The starting design is a 71-residue minibinder with three helices, set against a HIT domain-containing protein from Kitasatospora purpeofusca.

Target sequence: MNTGSEGSVVDAACRSDLGEYRCPLCEAGRGRGAVPLDRPWLESENGVVLPALGHLLRGHLLICSKEHHPNLLSAPDEIAEELLELLDETSGRLREAFGKDCFAFEHGFVGKNTEEIGCSIDHVHLHVIPLPAGTLDLARGWLTGFTPLKESGAADRQRYLLARVGADGDWLVSPDGMRVTHRHFLKLVDEEIGRTGRYDELLGVSGHLIEQTHEALGLRDGELPIRVPVRARHVYQERLTV

Starting binder: MSEDERFLALLRRFALAFVDFWEKNKDKGDIYEIAREFFRGLEERGELEGFDFDEVADRFGFAMWRILIVF

Folding the sequences together gives this model.
Amino acid sequence: MNTGSEGSVVDAACRSDLGEYRCPLCEAGRGRGAVPLDRPWLESENGVVLPALGHLLRGHLLICSKEHHPNLLSAPDEIAEELLELLDETSGRLREAFGKDCFAFEHGFVGKNTEEIGCSIDHVHLHVIPLPAGTLDLARGWLTGFTPLKESGAADRQRYLLARVGADGDWLVSPDGMRVTHRHFLKLVDEEIGRTGRYDELLGVSGHLIEQTHEALGLRDGELPIRVPVRARHVYQERLTV
Amino acid sequence: MSEDERFLALLRRFALAFVDFWEKNKDKGDIYEIAREFFRGLEERGELEGFDFDEVADRFGFAMWRILIVF
């Protein structure tokens, strides 16, 4: 019985299907973000690095496609591989700046009907956050039951969790049938760092954290994003050997 | 004060009140429609001094979407 109740009328929780015009990640990727630093800091041919505007810790960045793709596993393979390579380069810069390896993840949930206070944006964004080694050890435990992305991939490409702990880790994907939410890993990180997360406090603290991250990466206001080379040869070689 | 500094001050001032409003109204429209409704109330109470309603409401909706929902 389809008792969705709302029908095809407005899904108030999320409007990511409004397309490119109303997508705040599309706009930020074009330099038209809502706040001054909400613009690309690094870029590749098809990807951009943006600050998370709800910055949890110094170094909290997002890896996004320039084009509007709903999540990583729904994007063309070469774009998905480029985004993971851009993330890897970005995490290396974060490690140099902060002396910490990164936890990286995606909430690959596309759709409506969420129990959370808000909804995600259906435009691919991978989180990358430098974390202390002890916290990274805990994060490995959060991935119990996950399987290597190379070996299986997500059974439902519109509903998965994806994560990597540390630059030397494998990309792992959630098991089939796992409950997936828009905030799964964000809540775990919040709990570990003890952040209680009031939104007015978040905006004040996040603004300072964003500025500190920007400065620590050696970036300057008004400059074009740093171009990161694409590693298309790796993707091309894999396809040729199939 | 620059327009961006004024907007950031507006964002900081009203974000908490907007979260409360959003939670009560989120099934009634998209975040831009809800932000416009929120700001219409501010304008009617004379609390939107120095801002053009049409220019600020969508920008506020963009920012809050990135803050509340992107994660």
């Amino acid at each position: 019985m389809n008792t969705g109740s709302e029908g095809s009328v407005v899904d108030a929780a999320c409007r990511s299907d409004l397309g490119e015009y109303r997508c705040p990640l599309c706009e930020a990727g074009r330099g038209r973000g809502a706040v001054p630093l909400d613009r690309p800091w690094l870029e590749s041919e098809n990807g951009v690095v943006l600050p998370a505007l709800g910055h949890l810790l110094r170094g909290h960045l997002l890896i996004c496609s320039k084009e509007h793709h709903p999540n990583l596993l729904s994007a063309p393979d070469e774009i998905a591989e480029e985004l993971l390579e851009l993330l890897d380069e970005t995490s290396g810069r974060l490690r140099e700046a902060f002396g910490k390896d990164c936890f990286a993840f995606e909430h690959g949930f596309v759709g409506k009907n969420t129990e959370e206070i808000g909804c995600s944006i259906d435009h691919v964004h991978l989180h990358v956050i430098p974390l202390p080694a002890g916290t990274l050890d805990l994060a490995r435990g959060w991935l119990t039951g996950f399987t290597p992305l190379k070996e299986s991939g997500a059974a439902d490409r519109q509903r998965y969790l994806l994560a990597r702990v540390g630059a030397d880790g494998d990309w792992l994907v959630s098991p089939d049938g796992m409950r997936v939410t828009h905030r799964h890993f964000l809540k775990l990180v919040d709990e570990e760092i003890g952040r209680t997360g009031r939104y007015d406090e978040l905006l004040g603290v996040s603004g300072h954290l964003i500025e500190q991250t920007h400065e620590a990466l050696g970036l300057r206001d008004g400059e074009l994003p740093i171009r990161v080379p694409v590693r298309a040869r790796h993707v091309y070689q894999e396809r040729l050997t199939v | 004060m620059s327009e961006d500094e004024r907007f950031l001050a507006l964002l900081r001032r009203f974000a908490l009140a907007f979260v409360d409003f959003w939670e009560k109204n989120k099934d009634k429209g998209d975040i831009y429609e809800i932000a416009r409704e929120f700001f219409r109330g501010l304008e009617e109470r004379g609390e939107l001094e120095g801002f053009d309603f049409d220019e600020v409401a969508d920008r506020f909706g963009f920012a809050m979407w990135r803050i509340l929902i992107v994660f």

The binder's first and third helices make most of the contacts. The first lies along the target's Pro36, Tyr199 and Leu203, while the third covers Pro24 and Leu53 and forms a salt bridge from binder Arg66 to target Asp38. All structures here are computed, and every verdict on binding comes from a prediction rather than a measurement.

## Positions 26, 59 and 71

What happens with valine in place of both Lys26 and Arg59, and tyrosine in place of Phe71? Arg59 hydrogen-bonds to the backbone of target Ala34; the other two only graze the target.

Predicted binding is much weaker. The binder shifts and Tyr71 reaches target Tyr199 and Leu202, but neither valine makes steady contact. Losing the arginine's hydrogen bond may contribute.

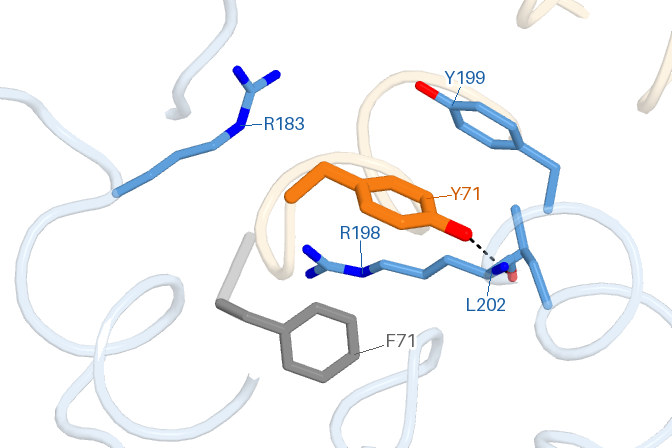
Tyrosine in place of Phe71 near target Tyr199 and Leu202, with the old side chain gray, the new one orange and the target blue. Dashes in these pictures mark polar contacts in a single prediction; the text counts only contacts that most of the models share.

## Positions 26, 63 and 71

How about asparagine in place of Lys26, glutamate in place of Ala63 and methionine in place of Phe71? All three originals touch the target lightly, Ala63 at Ala34.

This variant scores far below the start. With no reliable pose, the cause stays unclear.

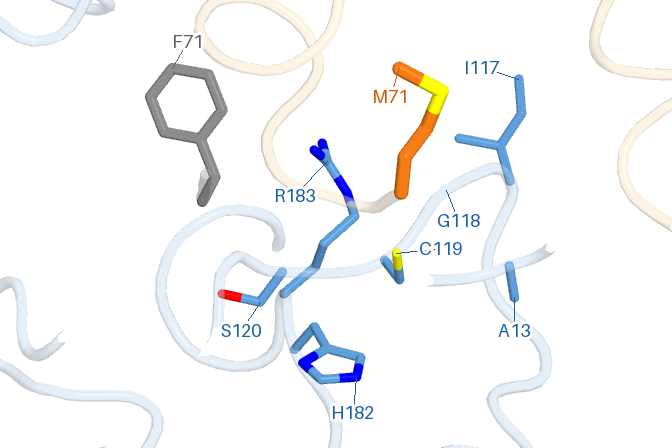
Methionine in place of Phe71, overlaid on the earlier pose near target His182 and Arg183.

## Positions 58, 65 and 71

What if asparagine stands in place of both Asp58 and Phe71, and tyrosine in place of Trp65? The tryptophan packs against target Arg15, Ser16, Pro24 and Ile121, while the others make glancing contact.

The variant is predicted to bind better and becomes the best design so far. In a shifted pose, Tyr65 rests on target Leu18 and Pro24, and Asn71's backbone hydrogen-bonds to target Arg183. A smaller ring and a polar tail may fit better, though the effects cannot be separated.

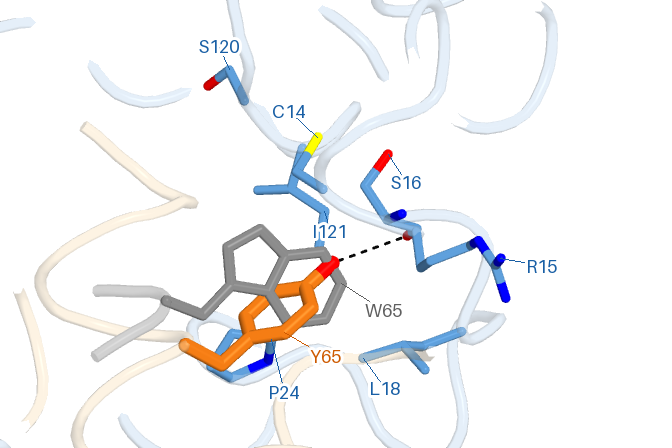
Tyrosine in place of Trp65 beside target Leu18 and Pro24.

## Positions 62 and 63

What comes of isoleucine in place of Phe62 and valine in place of Ala63? Phe62 lies across target Pro24, Glu27, Gly33 and Ala34, and Ala63 brushes Ala34.

The pair is predicted to stabilize the complex and is carried forward. Ile62 keeps Pro24 and Ala34, while Val63 makes only light contact. The binder resettles, with Ile67 reaching target Gly54 and Arg183, so the benefit may lie in how the third helix sits.

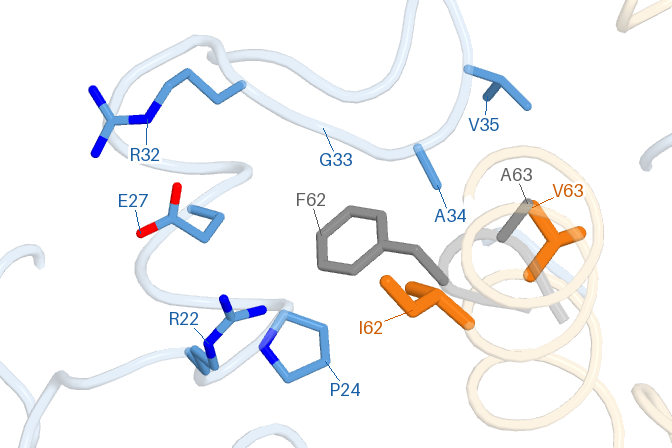
Isoleucine in place of Phe62 and valine in place of Ala63 near target Pro24 and Ala34.

## Positions 4, 70 and 71

How does the design take leucine in place of both Asp4 and Asn71, with asparagine in place of Val70? Asp4 touches target Pro36, Val70 packs on Ile121 and His125, and Asn71 now hydrogen-bonds to His107, His127, His182 and Arg183.

Predicted binding is far weaker, and no dependable pose emerges. Swapping the tail's greasy and polar residues may mismatch both with their surroundings.

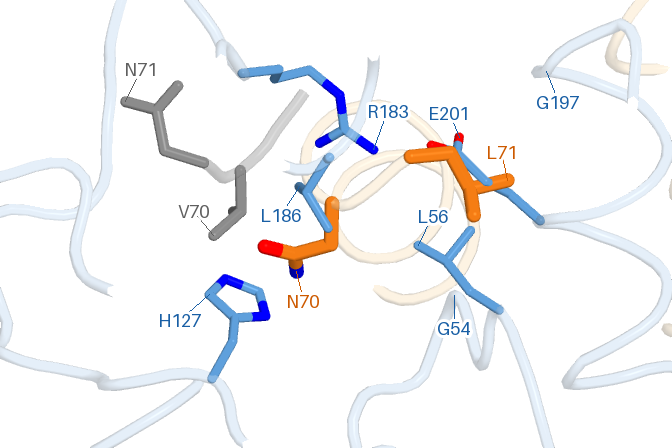
Leucine in place of Asn71 and asparagine in place of Val70, overlaid on the earlier pose near target His127 and Arg183.

## Positions 4, 15 and 32

What about arginine in place of Asp4, valine in place of Ala15 and histidine in place of Tyr32? Asp4 meets target Pro36, Ala15 has no steady partner, and Tyr32 skims target Ala13, Cys14 and Pro24.

The variant scores far below the best design so far. Its placement is uncertain, and those sparse contacts do not explain the drop.

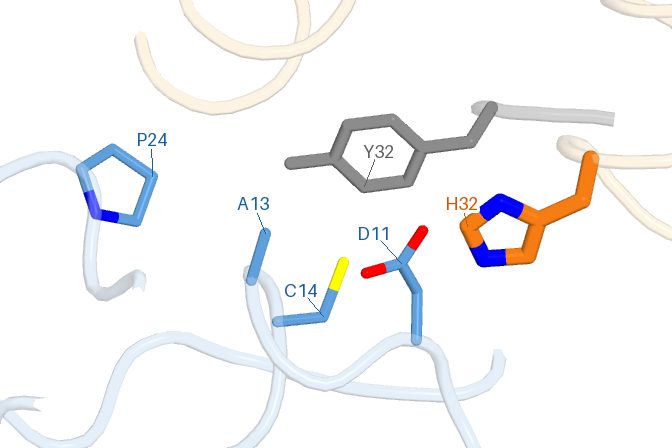
Histidine in place of Tyr32, overlaid on the earlier pose near target Cys14 and Pro24.

## Positions 7, 12 and 19

What follows from aspartate in place of Phe7, lysine in place of Arg12 and proline in place of Val19? Phe7 packs on target Val35 and Val19 on Leu202, while Arg12 grazes Ser206 and His208.

The trio is predicted to destabilize the complex greatly, leaving no convincing pose. Proline may disrupt the first helix, and aspartate is a poor partner for valine.

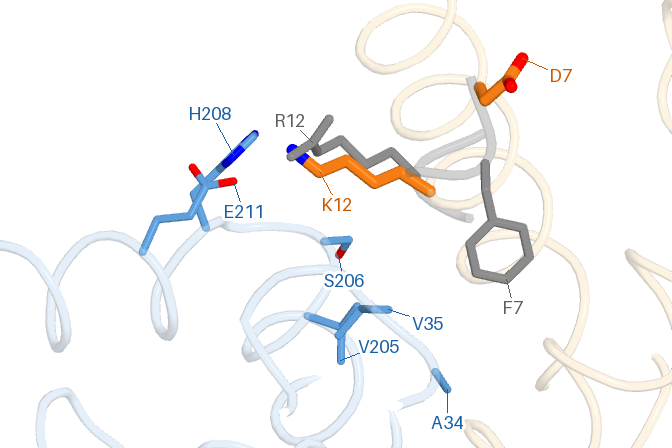
Lysine in place of Arg12 and aspartate in place of Phe7, overlaid on the earlier pose near target Ser206 and Val35.

## Positions 11, 30 and 39

What do we get with phenylalanine in place of Leu11, threonine in place of Asp30 and leucine in place of Phe39? Only Leu11 reaches the target, lightly, at Val35 and Val205.

Predicted binding is stronger, making this the best design so far. Phe11 packs on target Val205 and Ser206, Thr30 makes faint contact, and Leu39 has no steady partner. As the pose shifts, binder Tyr32 and Asn58 engage target Tyr21. The larger side chain at 11 plausibly fills a gap, though it is not tested alone.

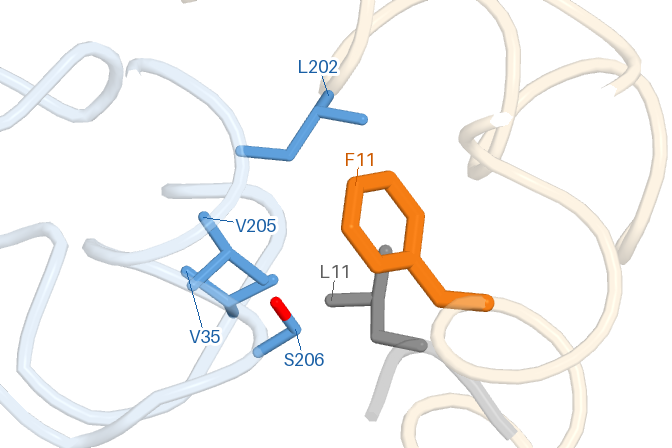
Phenylalanine in place of Leu11 beside target Val205 and Ser206.

## Positions 19 and 66

What is the effect of tyrosine in place of Val19 and phenylalanine in place of Arg66? Val19 sits on target Tyr199 and Leu202. Arg66 packs on target Pro24, Leu25 and Leu53, pairs with Asp38 and hydrogen-bonds to Pro51's backbone.

The variant is predicted to bind much worse and has no trustworthy pose. Phenylalanine can make neither of arginine's polar bonds, a likely cost.

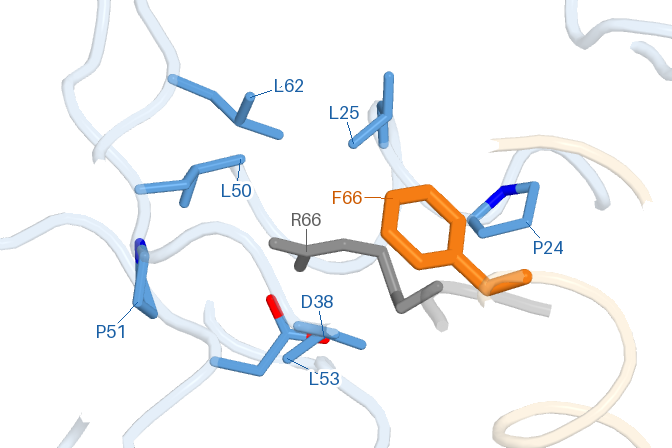
Phenylalanine in place of Arg66 near target Asp38 and Leu53.

## Positions 12 and 66

How does lysine in place of Arg12 fare alongside glutamate in place of Arg66? Arg12 now hydrogen-bonds to the backbone of target Ser206, and Arg66 pairs with Asp38.

Together they are predicted to destabilize the complex sharply. Lys12 loses steady contact. Glu66 still packs on target Pro24 and Leu53, but its negative charge lies near Asp38, probably turning attraction into repulsion.

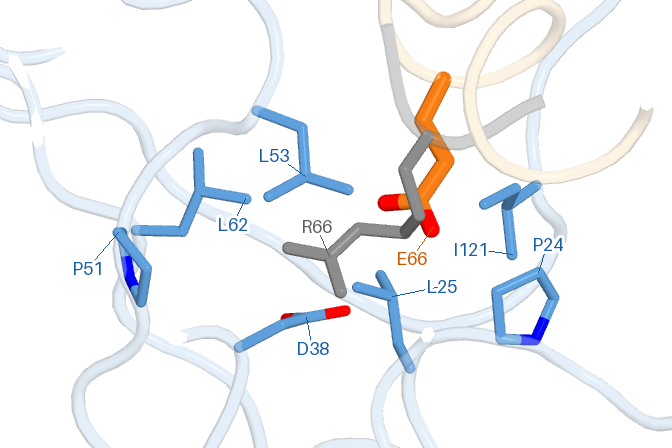
Glutamate in place of Arg66 near target Pro24 and Asp38.

## Positions 22, 30 and 66

What about valine in place of Trp22, glutamate in place of Thr30 and phenylalanine in place of Arg66? Trp22 rests on target Cys14, Thr30 brushes Arg15 and Asp17, and Arg66 holds its salt bridge.

This scores far below the best design so far, without a credible pose. Both Phe66 variants fall this way with different companions, which casts suspicion on their shared mutation.

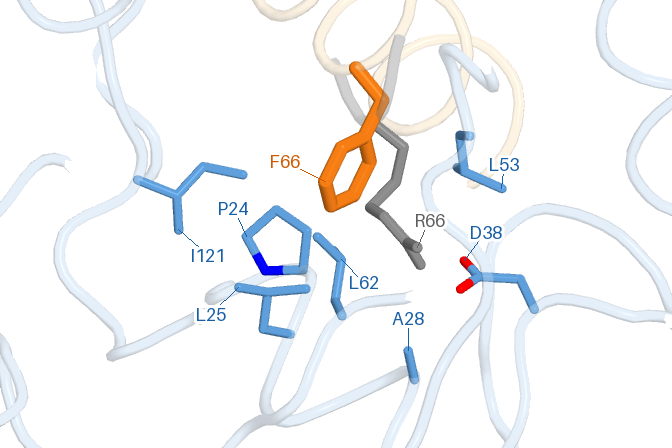
Phenylalanine in place of Arg66 among target Leu25, Asp38 and Leu53.

## Positions 20, 28 and 66

What if serine goes in place of Asp20, leucine in place of Lys28 and glutamine in place of Arg66? Only Arg66 has steady target contacts, around Asp38.

Predicted binding is weaker. Ser20 and Leu28 make no lasting contact, while Gln66 keeps target Pro24 and Leu53 but loses the bonds to Asp38 and Pro51. Neutral glutamine avoids a charge clash, perhaps explaining the milder loss than with glutamate.

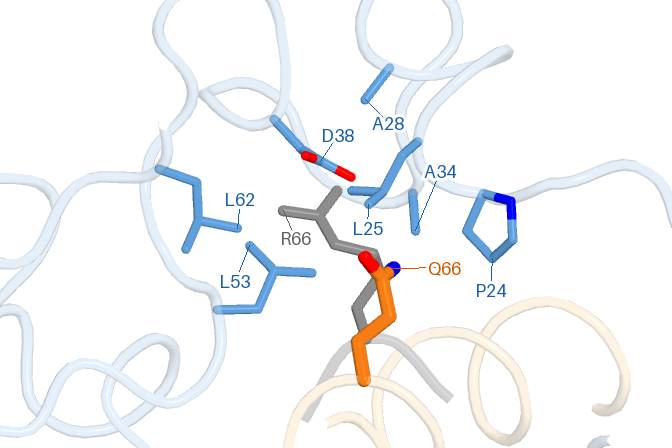
Glutamine in place of Arg66 near target Pro24, Asp38 and Leu53.

## Positions 16, 68 and 71

How do isoleucine in place of Leu16, lysine in place of Leu68 and aspartate in place of Asn71 play out? Leu16 packs on target Tyr199 and Leu68 on Arg198, while Asn71 hydrogen-bonds to His107, Cys119, Ser120, His127 and Arg183.

The variant is predicted to bind far worse. Ile16 keeps Tyr199, but Lys68 and Asp71 hardly reach the target in the shifted pose. The new charges may unseat this end of the binder.

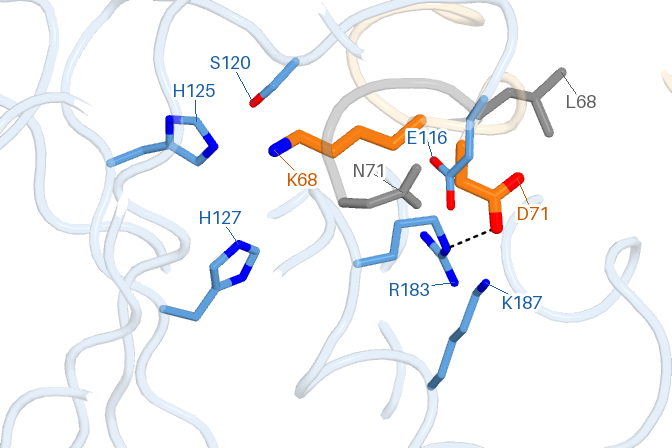
Aspartate in place of Asn71 and lysine in place of Leu68 near target His127 and Arg183.

## Positions 11 and 59

What changes with valine in place of Phe11 and lysine in place of Arg59? Phe11 covers target Val205 and Ser206, and Arg59 bonds to Ala34's backbone.

The result scores below the best design so far. Val11 only grazes Val205, and Lys59 loses the hydrogen bond. Both replacements may lack the necessary reach.

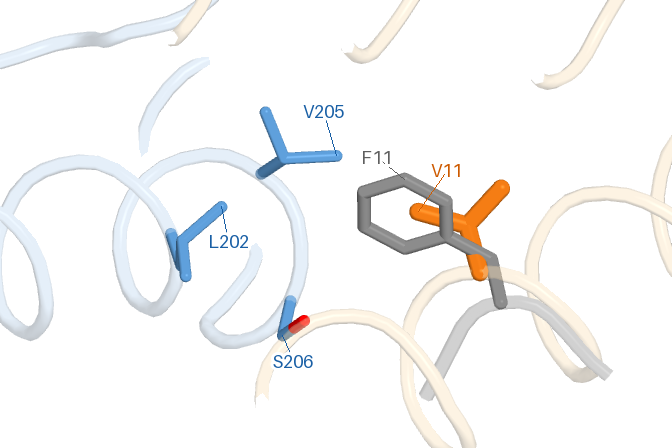
Valine in place of Phe11 near target Val205 and Ser206.

## Positions 7, 11 and 65

What happens with tyrosine in place of both Phe7 and Phe11, and methionine in place of Tyr65? Phe7 skims target Val35 and Phe11 packs on Val205 and Ser206. Tyr65 contacts target Leu18, Pro24 and Ile121 and hydrogen-bonds to Ser16's backbone.

Predicted binding is much weaker. The pose shifts, Tyr7 has no steady contact, Tyr11 keeps only Val205 and Met65 only Ile121. Losing the ring and hydroxyl at 65 probably contributes.

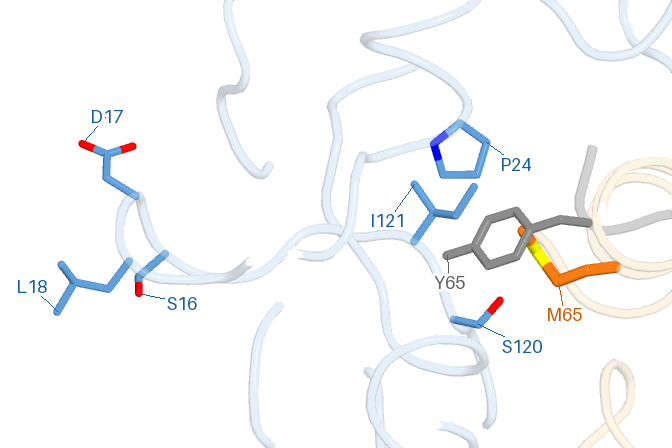
Methionine in place of Tyr65 near target Ser16 and Ile121.

## Positions 22 and 71

And glutamine in place of Trp22, with threonine in place of Asn71? Trp22 lies on target Cys14, and Asn71 bonds around His107, His127 and Arg183.

Predicted binding is about the same, so the mutations are not kept. Gln22 hydrogen-bonds to target Arg15, while Thr71 packs on Ala52 and Gly54 and bonds to Arg183 through its backbone. These new contacts may offset those lost.

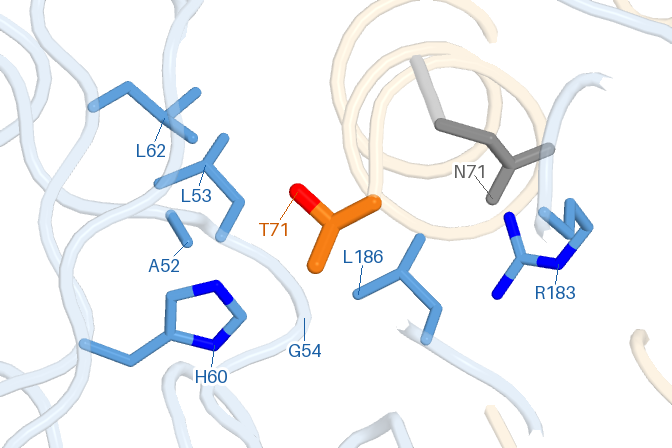
Threonine in place of Asn71 near target Ala52, Gly54 and Arg183.

## What the target favors

The best design overall carries Phe11, Thr30, Leu39, Asn58, Ile62, Val63, Tyr65 and Asn71, and is predicted to bind far better than the start.

Final binder: MSEDERFLALFRRFALAFVDFWEKNKDKGTIYEIAREFLRGLEERGELEGFDFDEVANRFGIVMYRILIVN

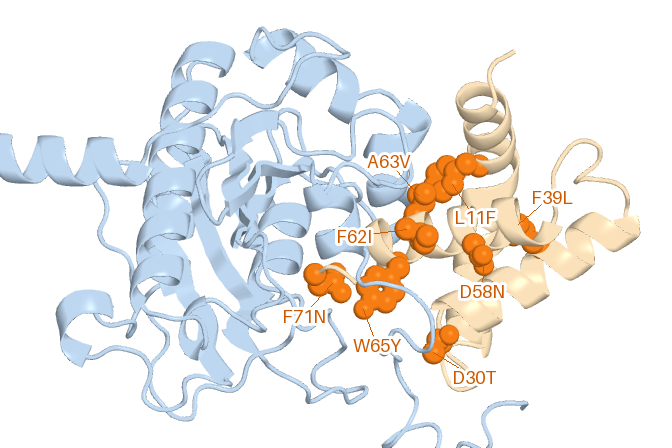
The final complex, with the target pale blue, the binder pale orange and the changed side chains as orange spheres.

Since mutations always come in groups, lessons about single positions are inferences. The clearest is that the predictions favor arginine at binder position 66, packing against target Leu53 while pairing with Asp38. They also favor tyrosine at 65 across target Ser16, Leu18 and Pro24, branched hydrophobic residues at 62 and 63 by target Ala34, and phenylalanine at 11 against target Val205. Binder Val19 and Ile67 add hydrophobic packing on target Leu202, and arginines at 12 and 59 reach the target's backbone.

In the binder's tail, the predictions favor valine at 70 and a small, neutral, polar residue at 71 near target Arg183. They argue against losing the positive charge at 66, adding charges at 68 and 71, shrinking residue 11, or putting proline in the first helix.